# Mutations in a minibinder against a Streptomyces SsgA family regulator

The target is an SsgA family sporulation/cell division regulator from Streptomyces.

Target sequence: MQSSVSTQVPMTFLVTQERSFRVLVDLLFTPQDPDAVRFQYQLPGEEPVRWVLPRRLLADGLGTPVASGPVRIEPTGIDGPAQVLFSLQGRRGTARFRSRVQPIAAFLNRTAPAAAPPGRR

Starting binder sequence: MDKLEKLLSQIIDVQKQIDETPDKKEKKKLEKKLSKLLSKFKKEFKKEAEKSDGGLPKNFDEKYGKKIDKLQNKIVIGFLTYLLIELVVN

A model of the two together, with the target as the first chain:
């Protein structure tokens, strides 16, 4: 029996160099699409905003800078808890989100039985 | 003052009135007024974004930053955050 995995991760949405907002972002995984992690931001009364990252890219990006097409994921921060920066290049600019690594790593660990062959984690 | 700045000022004023109003019935009327202002803001925000090829309105932080800093209502902040995320993520 393979199950979907979801969690909410606190993130900082970086609008400009001096302006950011704290947000809760849903991370979703389904065994029917095991190569992807879906991110979504919900506001009641509005359509959710969704984006998708490759699961392996996300996992690798928690430990080392990675890039694939419009997506860059890189560890940040020197002091304190490990953090990660997402940069999503769209047609109209770059969306940037910052998060602690731990909740994302915990989420990815929960996906491992359903997503990949044993021994690759 | 442009339309977005004017709407932000009106939103700030209404959220202050909501915070100062203890009566549930009057507060609900003010929340409806706030909802209408947010809807107007969404329309104007999208019009300004079209002028910037779909990006952030020009000089966003210079023009609107001080008023955005005065937003205290979680619903209003969430709505603005949603518009900004939706704009840049698509």
């Amino acid at each position: 029996m393979q199950s979907s995995v979801s969690t909410q991760v606190p993130m900082t949405f970086l609008v400009t160099q001096e302006r950011s907002f704290r947000v809760l972002v849903d991370l979703l995984f389904t065994p029917q699409d095991p190569d992807a992690v879906r991110f979504q931001y919900q506001l009641p009364g509005e359509e959710p905003v969704r984006w998708v990252l490759p699961r392996r890219l996300l996992a690798d990006g928690l430990g080392t800078p990675v890039a694939s097409g419009p997506v860059r994921i890189e560890p940040t921060g020197i002091d304190g808890p490990a953090q990660v920066l997402f940069s999503l290049q769209g047609r109209r600019g770059t969306a940037r989100f910052r998060s602690r690594v731990q909740p994302i790593a915990a989420f990815l660990n929960r996906t491992a039985p359903a997503a990949a062959p044993p021994g690759r984690r | 003052m442009d339309k977005l700045e004017k709407l932000l000022s009106q939103i700030i004023d209404v959220q202050k009135q909501i915070d100062e109003t203890p009566d549930k019935k009057e507060k609900k009327k003010l929340e409806k007024k706030l909802s209408k202002l947010l809807s107007k803001f969404k329309k104007e925000f999208k019009k300004e974004a079209e002028k910037s090829d779909g990006g952030l309105p020009k000089n966003f932080d210079e023009k609107y930053g001080k008023k955005i800093d005065k937003l205290q209502n979680k619903i209003v902040i969430g709505f603005l955050t949603y518009l900004l995320i939706e704009l840049v993520v698509n």

Every structure described here, and every gain, loss or lack of change in binding, is computed rather than measured.

## Thr81 to Ile

Thr81 to Ile, applied to the starting binder, is predicted to yield a much looser binder. Thr81 sits in helix 4 and rests against the target's Phe21. With isoleucine there, the binder cannot be placed reliably on the target, so there are no new contacts to compare. The mutation replaces a hydroxyl with an ethyl group, and either the added bulk or the lost polarity may be responsible. The starting design remains the incumbent.

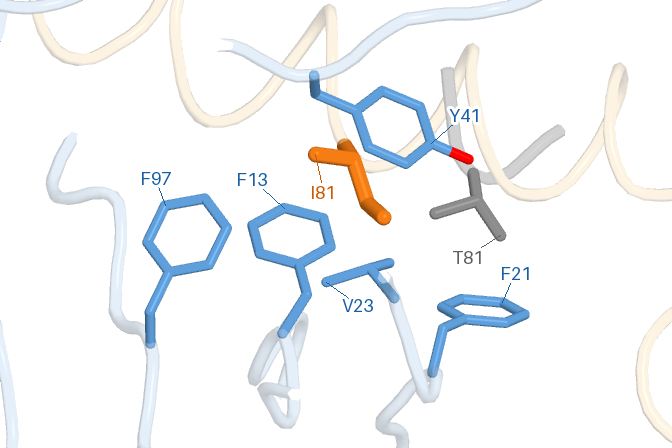
Thr81 to Ile is laid onto the earlier pose, with the old side chain in gray, the new one in orange and target residues including Phe13, Phe21 and Tyr41 in blue. In every panel, a dashed line is a polar contact in that particular model; only those that persist from model to model count as bonds in the text.

## Gly55 to Asp

After Gly55 to Asp, the binder likely binds much tighter. This loop glycine only grazes the target's Arg92, whereas aspartate lies against target Gly93 and forms a salt bridge with target Arg96. The binder's Ala49 and Leu56 also gain backbone hydrogen bonds to Arg92, while its Leu80 and Val88 lose contact with target Phe21 and Phe13, respectively. An acidic side chain plausibly anchors the loop to this arginine-rich part of the target. Asp55 is carried forward in the new incumbent.

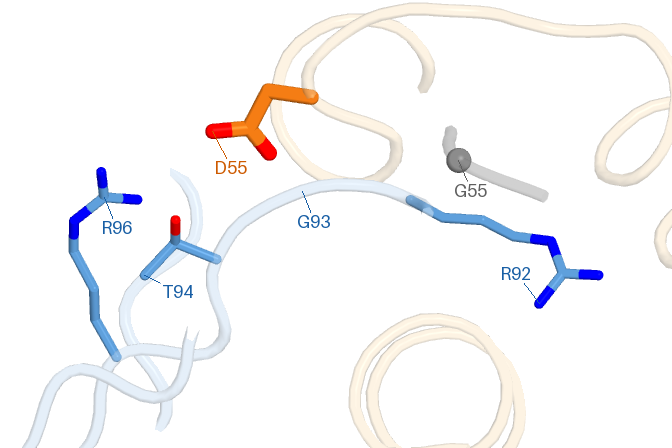
Gly55 to Asp is shown with target Arg92, Gly93, Thr94 and Arg96, the old binder laid onto the new pose.

## Lys42 to Leu

In comparison to the incumbent, the binder carrying Lys42 to Leu shows a large loss of predicted affinity. Lys42, in helix 2, forms a salt bridge with Glu46 in a target loop. Leucine is uncharged and hardly reaches that glutamate. A new contact between binder Thr81 and target Phe13 does not compensate, which suggests that the charge pair matters. Lys42 stays.

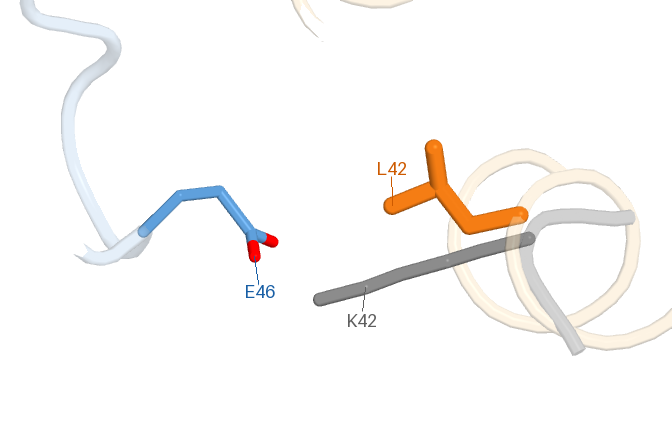
Lys42 to Leu is shown beside target Glu46.

## Leu84 to Gly

With Leu84 to Gly, the binder is expected to grip the target far worse. In the incumbent, Leu84 extends from helix 4 onto Phe13 in a target strand, while the glycine variant has no dependable bound arrangement. Glycine removes the hydrophobic side chain and also tends to destabilize helices, so the cost could come from the interface, the fold or both. Leu84 is kept.

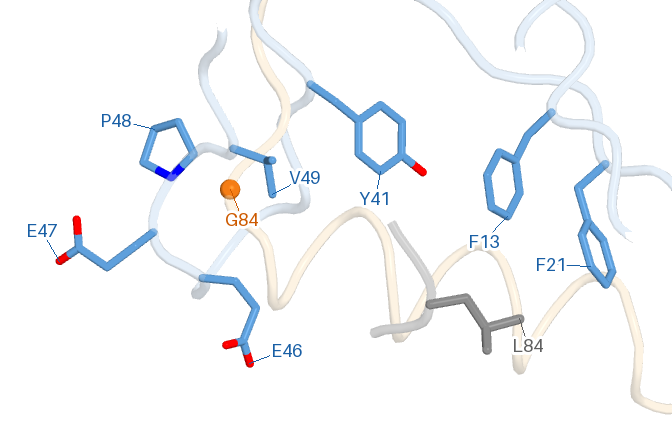
Leu84 to Gly is laid onto the earlier pose, with target residues including Phe13, Phe21, Tyr41 and Val49.

## Val89 to Ile

Val89 to Ile yields a binder predicted to be tighter than the incumbent. Near the end of helix 4, valine touches the target's Val49 and Trp51. Isoleucine keeps these contacts and also reaches target Ala95. Binder Val88 gains a backbone hydrogen bond with target Arg91, while binder Ala49 loses its bond to target Arg92. The benefit may come from fuller packing, from the adjusted backbone contacts or from both. Ile89 joins Asp55 in the incumbent.

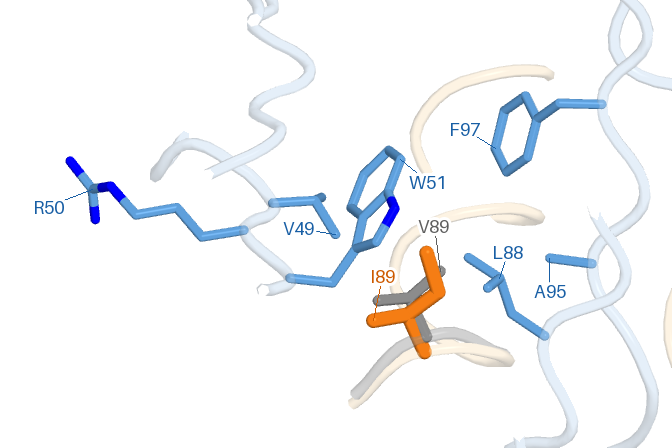
Val89 to Ile is shown among target residues including Val49, Trp51 and Ala95.

## Phe79 to Val

After Phe79 to Val, the binder likely binds about as before. The phenylalanine, in helix 4, leans on Leu43 in a target loop, and the smaller valine only brushes it. This hydrophobic contact appears to contribute little, since most of it can go without an evident penalty. The incumbent keeps Phe79.

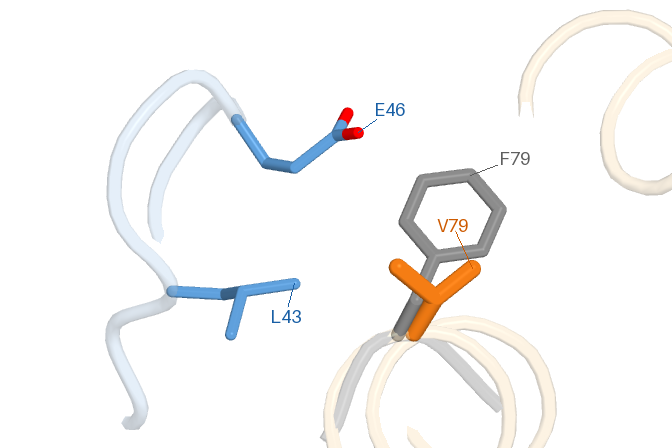
Phe79 to Val is shown with target Leu43 and Glu46.

## Lys42 to Phe

Compared with the incumbent, the binder carrying Lys42 to Phe shows a steep drop in computed affinity. The salt bridge to target Glu46 disappears, and the aromatic ring finds no lasting partner on the target. Leucine and phenylalanine differ in shape yet fare alike here, which points to the missing positive charge as the common cause. The mutation is dropped.

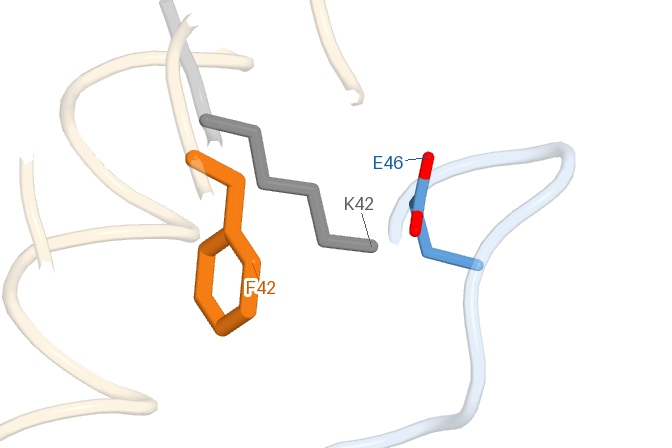
Lys42 to Phe is shown beside target Glu46.

## Val88 to Tyr

With Val88 to Tyr, the binder is predicted to grip the target worse. Val88, in helix 4, lies along target Gly93, Thr94 and Ala95 and shares a backbone hydrogen bond with target Arg91. Tyrosine keeps the packing and adds target Phe13, but gives up the hydrogen bond.

Elsewhere, binder Leu84 gains target Phe21, but the binder's Asp55, Asp61 and Leu87 lose, respectively, the salt bridge to target Arg96, the contact with target Val15 and the hydrogen bond to target Arg92. The large ring seems to fit only at the expense of surrounding interactions. Val88 stays.

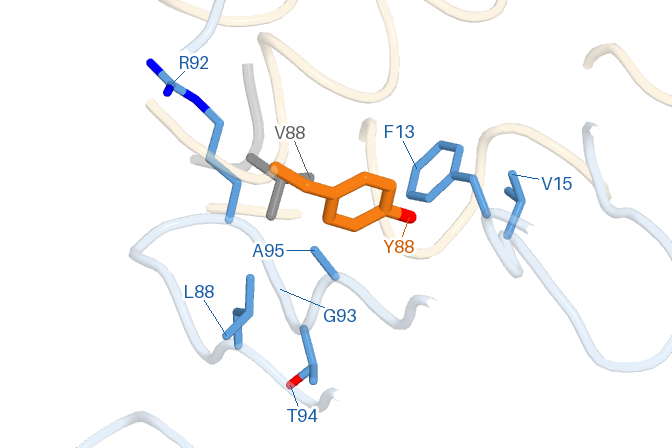
Val88 to Tyr is shown among target residues including Phe13, Gly93, Thr94 and Ala95.

## Leu56 to Phe

Leu56 to Phe yields a binder predicted to be about equivalent to the incumbent. Leu56, in helix 3, rests against target Arg92, and their backbones share a hydrogen bond. Phenylalanine retains the bond without the packing. Binder Leu84 and Ile89 pick up target Phe21 and Leu88, respectively, while binder Asp61 leaves target Val15 and binder Leu87 and Val88 lose their backbone hydrogen bonds to the target. These changes may roughly cancel. Leu56 is retained.

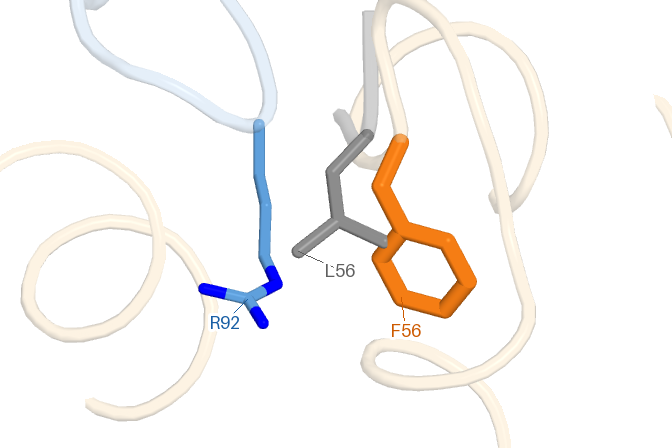
Leu56 to Phe is shown next to target Arg92.

## Leu87 to Phe

After Leu87 to Phe, the binder likely holds the target much as it did. Either residue at this helix 4 position lies against target Arg92 and hydrogen bonds to it through the backbone, so the ring apparently does the same job as leucine. Binder Ala49 regains its hydrogen bond to Arg92 without a clear benefit. The incumbent is unchanged.

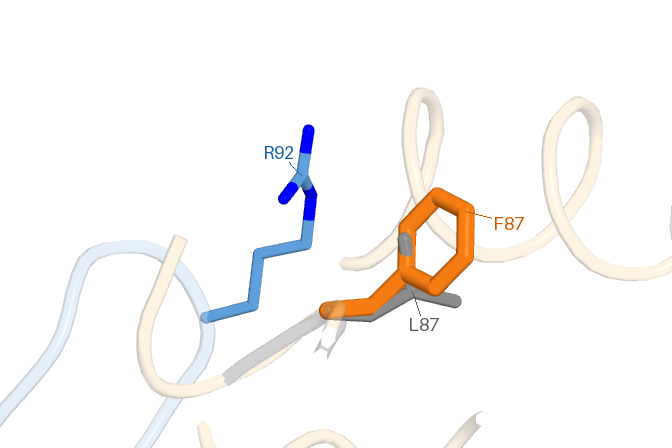
Leu87 to Phe is shown next to target Arg92.

## Ile68 to Thr

In comparison to the incumbent, the binder carrying Ile68 to Thr shows a loss of predicted affinity. Ile68, in helix 3, sits against Arg19 in a target strand, and threonine scarcely reaches it. Arginine has a hydrocarbon stretch beneath its charged tip, and the smaller, more polar threonine probably covers it less well. Ile68 stays.

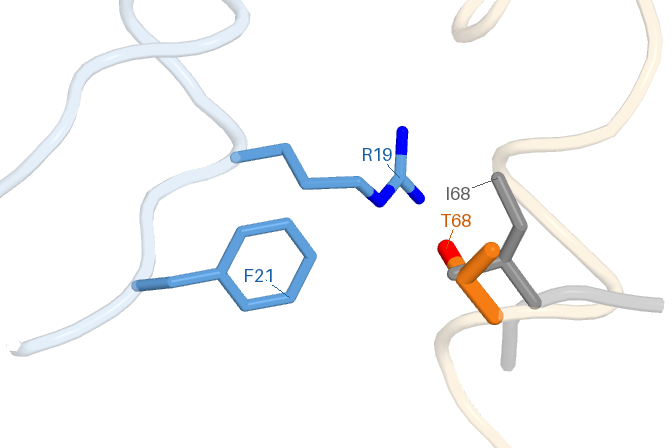
Ile68 to Thr is shown with target Arg19 and Phe21.

## Ala49 to Glu

With Ala49 to Glu, the binder's modelled grip on the target is far worse. Ala49, in helix 2, makes only glancing contact with target Arg92. Although glutamate could in principle pair with an arginine, the variant gives no trustworthy complex, so contacts cannot explain the result. Crowding or repulsion from the binder's neighboring Glu50 is possible. Ala49 is kept.

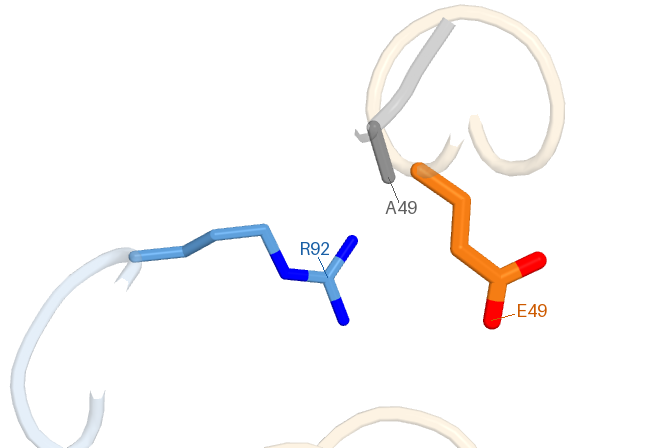
Ala49 to Glu is shown with target Arg92.

## Glu50 to Gln

Glu50 to Gln, applied to the incumbent, yields a binder of similar predicted strength. Glu50, in helix 2, forms a salt bridge with target Arg92, which the neutral glutamine only skims. Binder Leu87 also stops resting against that arginine. This salt bridge therefore looks dispensable, at least when a polar side chain of similar size takes the glutamate's place. The incumbent keeps Glu50.

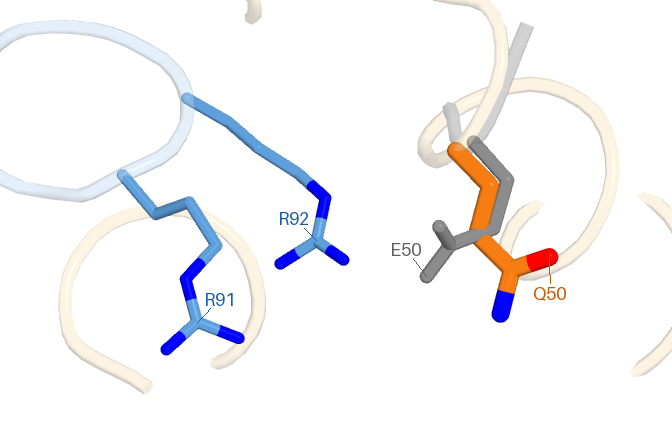
Glu50 to Gln is shown with target Arg91 and Arg92.

## Ile77 to Leu

After Ile77 to Leu, the binder likely binds as before. Ile77, in helix 4, meets the ring of target Phe21. Leucine has the same size but branches differently and makes only marginal contact, which suggests that close packing from this position is not essential. The mutation is not carried forward.

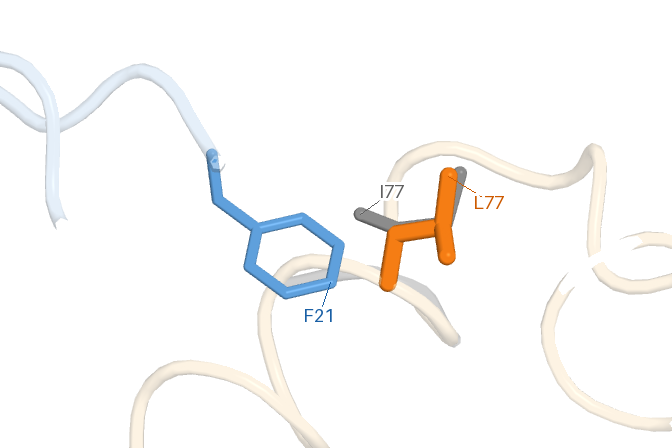
Ile77 to Leu is shown beside target Phe21.

## Ile85 to Ala

Relative to the incumbent, the binder carrying Ile85 to Ala shows a large loss of computed affinity. Ile85 projects from helix 4 into a hydrophobic patch on the target's strands, formed by Phe13, Tyr41, Val49 and Phe97. Alanine still touches Phe13 and Tyr41 but falls short of the rest. Binder Asp55 also loses its salt bridge to target Arg96, and binder Leu87 its packing against target Arg92. Ile85 probably both fills the patch and helps seat the binder, and it stays.

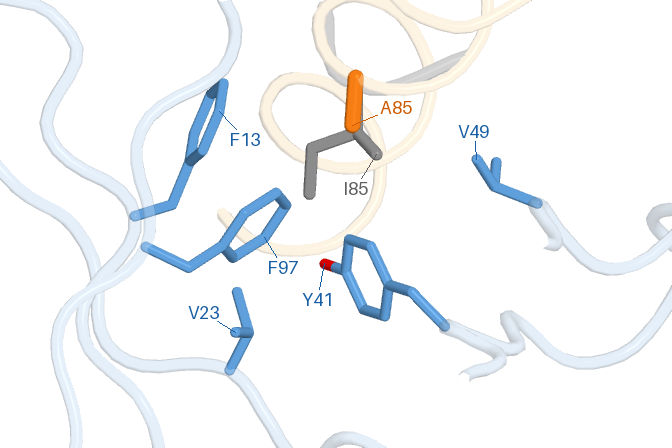
Ile85 to Ala is shown among target Phe13, Val23, Tyr41, Val49 and Phe97.

## Ile89 to Thr

With Ile89 to Thr, the binder is expected to grip the target about the same. Threonine keeps target Val49 and Trp51 but loses target Ala95. The backbones of binder Ala49 and Val88 gain hydrogen bonds to target Arg92, and that of binder Asn90 to target Arg91. Binder Phe79 and Leu87 lose their packing against target Leu43 and Arg92, respectively.

Threonine is close to valine in size yet matches isoleucine, so reaching Ala95 is evidently not required. The added hydrogen bonds may offset the lost packing. Ile89 remains in the incumbent.

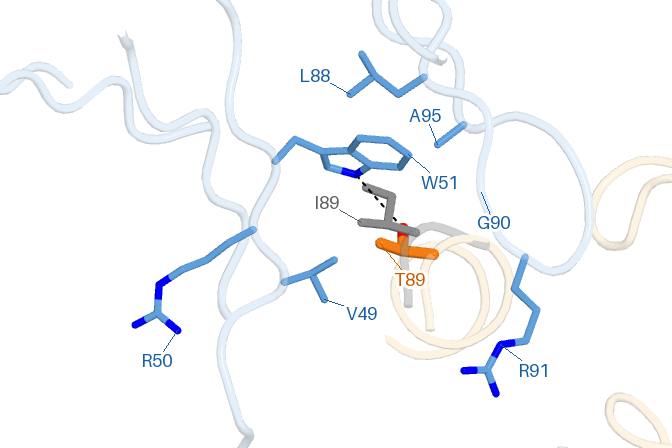
Ile89 to Thr is shown among target residues including Val49, Trp51, Arg91 and Ala95.

## Lys42 to Arg

Lys42 to Arg yields a binder predicted to match the incumbent. Arginine preserves the salt bridge with target Glu46. Set beside the leucine and phenylalanine trials, this supports the inference that the position needs a long, positively charged side chain and that either basic residue will serve. With no clear gain, Lys42 stays.

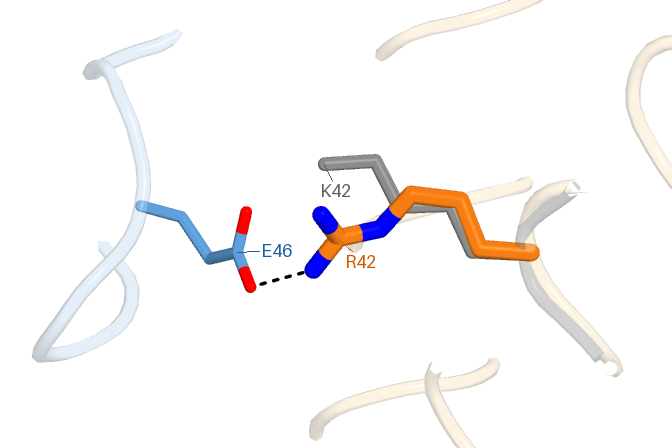
Lys42 to Arg is shown beside target Glu46.

## Leu56 to Tyr

After Leu56 to Tyr, the binder likely binds about as tightly as the incumbent. Like phenylalanine, tyrosine keeps the backbone hydrogen bond with target Arg92 but no longer nestles against it. Binder Ile89 gains target Leu88, while binder Asp61 and Ile85 lose target Val15 and Val49, respectively, and binder Leu87 loses its hydrogen bond to Arg92. Both aromatic trials suggest that the backbone matters more here than the side chain. Leu56 is kept.

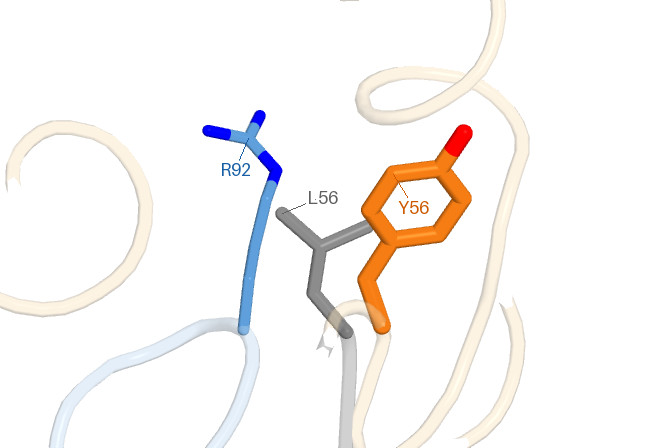
Leu56 to Tyr is shown next to target Arg92.

## Glu50 to Tyr

In comparison to the incumbent, the binder carrying Glu50 to Tyr shows a large loss of predicted affinity. Tyrosine lies against target Arg92 in place of the salt bridge, and the binder shifts on the target. Binder Asp55 loses its salt bridge to target Arg96, and binder Leu56 loses both its hydrogen bond and its packing with Arg92. Since glutamine is tolerated, the bulky ring is a likelier cause than the missing charge. The incumbent stands.

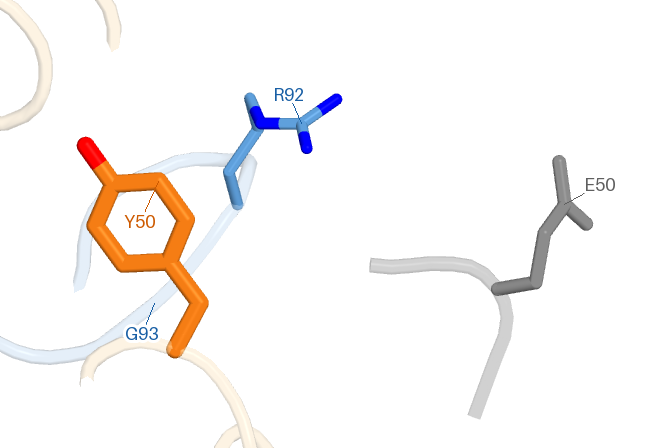
Glu50 to Tyr is shown with target Arg92 and Gly93, the old binder laid onto the new pose.

## The design with Gly55 to Asp and Val89 to Ile

The best design overall carries Gly55 to Asp and Val89 to Ile. It is predicted to bind far better than the starting binder, and its interface is modelled with confidence.

Final binder sequence: MDKLEKLLSQIIDVQKQIDETPDKKEKKKLEKKLSKLLSKFKKEFKKEAEKSDGDLPKNFDEKYGKKIDKLQNKIVIGFLTYLLIELVIN

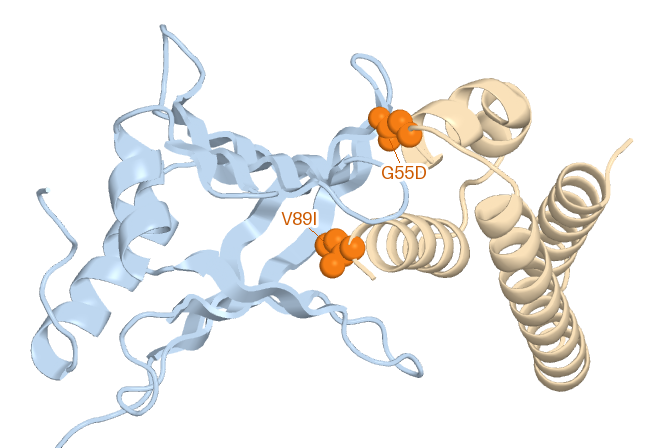
The whole final complex is shown with the target in pale blue, the binder in pale orange and the mutated side chains, Asp55 and Ile89, as orange spheres.

## What this target wants from a binder

The predictions favor a largely hydrophobic face of helix 4 laid across the target's strands. Binder positions 84 and 85 call for substantial aliphatic side chains, with Leu84 against target Phe13 and Ile85 in the patch that Phe13 forms with Tyr41, Val49 and Phe97. At binder position 89, isoleucine is preferred to valine, and threonine does about as well as isoleucine. Binder Tyr82 also makes broad contact, from target Tyr41 to Val49, but no trial tests it.

Around that core, the predictions favor an aspartate at binder position 55 facing target Arg96, lysine or arginine at 42 facing target Glu46, and isoleucine over threonine at 68 against target Arg19. The binder's Asp61 and Asp69 also pair with Arg19, though their contribution is untested. Binder positions 56, 77, 79 and 87 accept the replacements tried without a clear gain, and position 50 accepts glutamine.

The changes to avoid in the binder, according to the predictions, are cutting back the side chains at 84 or 85, putting a hydrophobic residue at 42, and adding bulk in the form of isoleucine at 81, glutamate at 49 or tyrosine at 50 or 88. A new local contact appears to be a poor trade when it costs the salt bridge between binder Asp55 and target Arg96.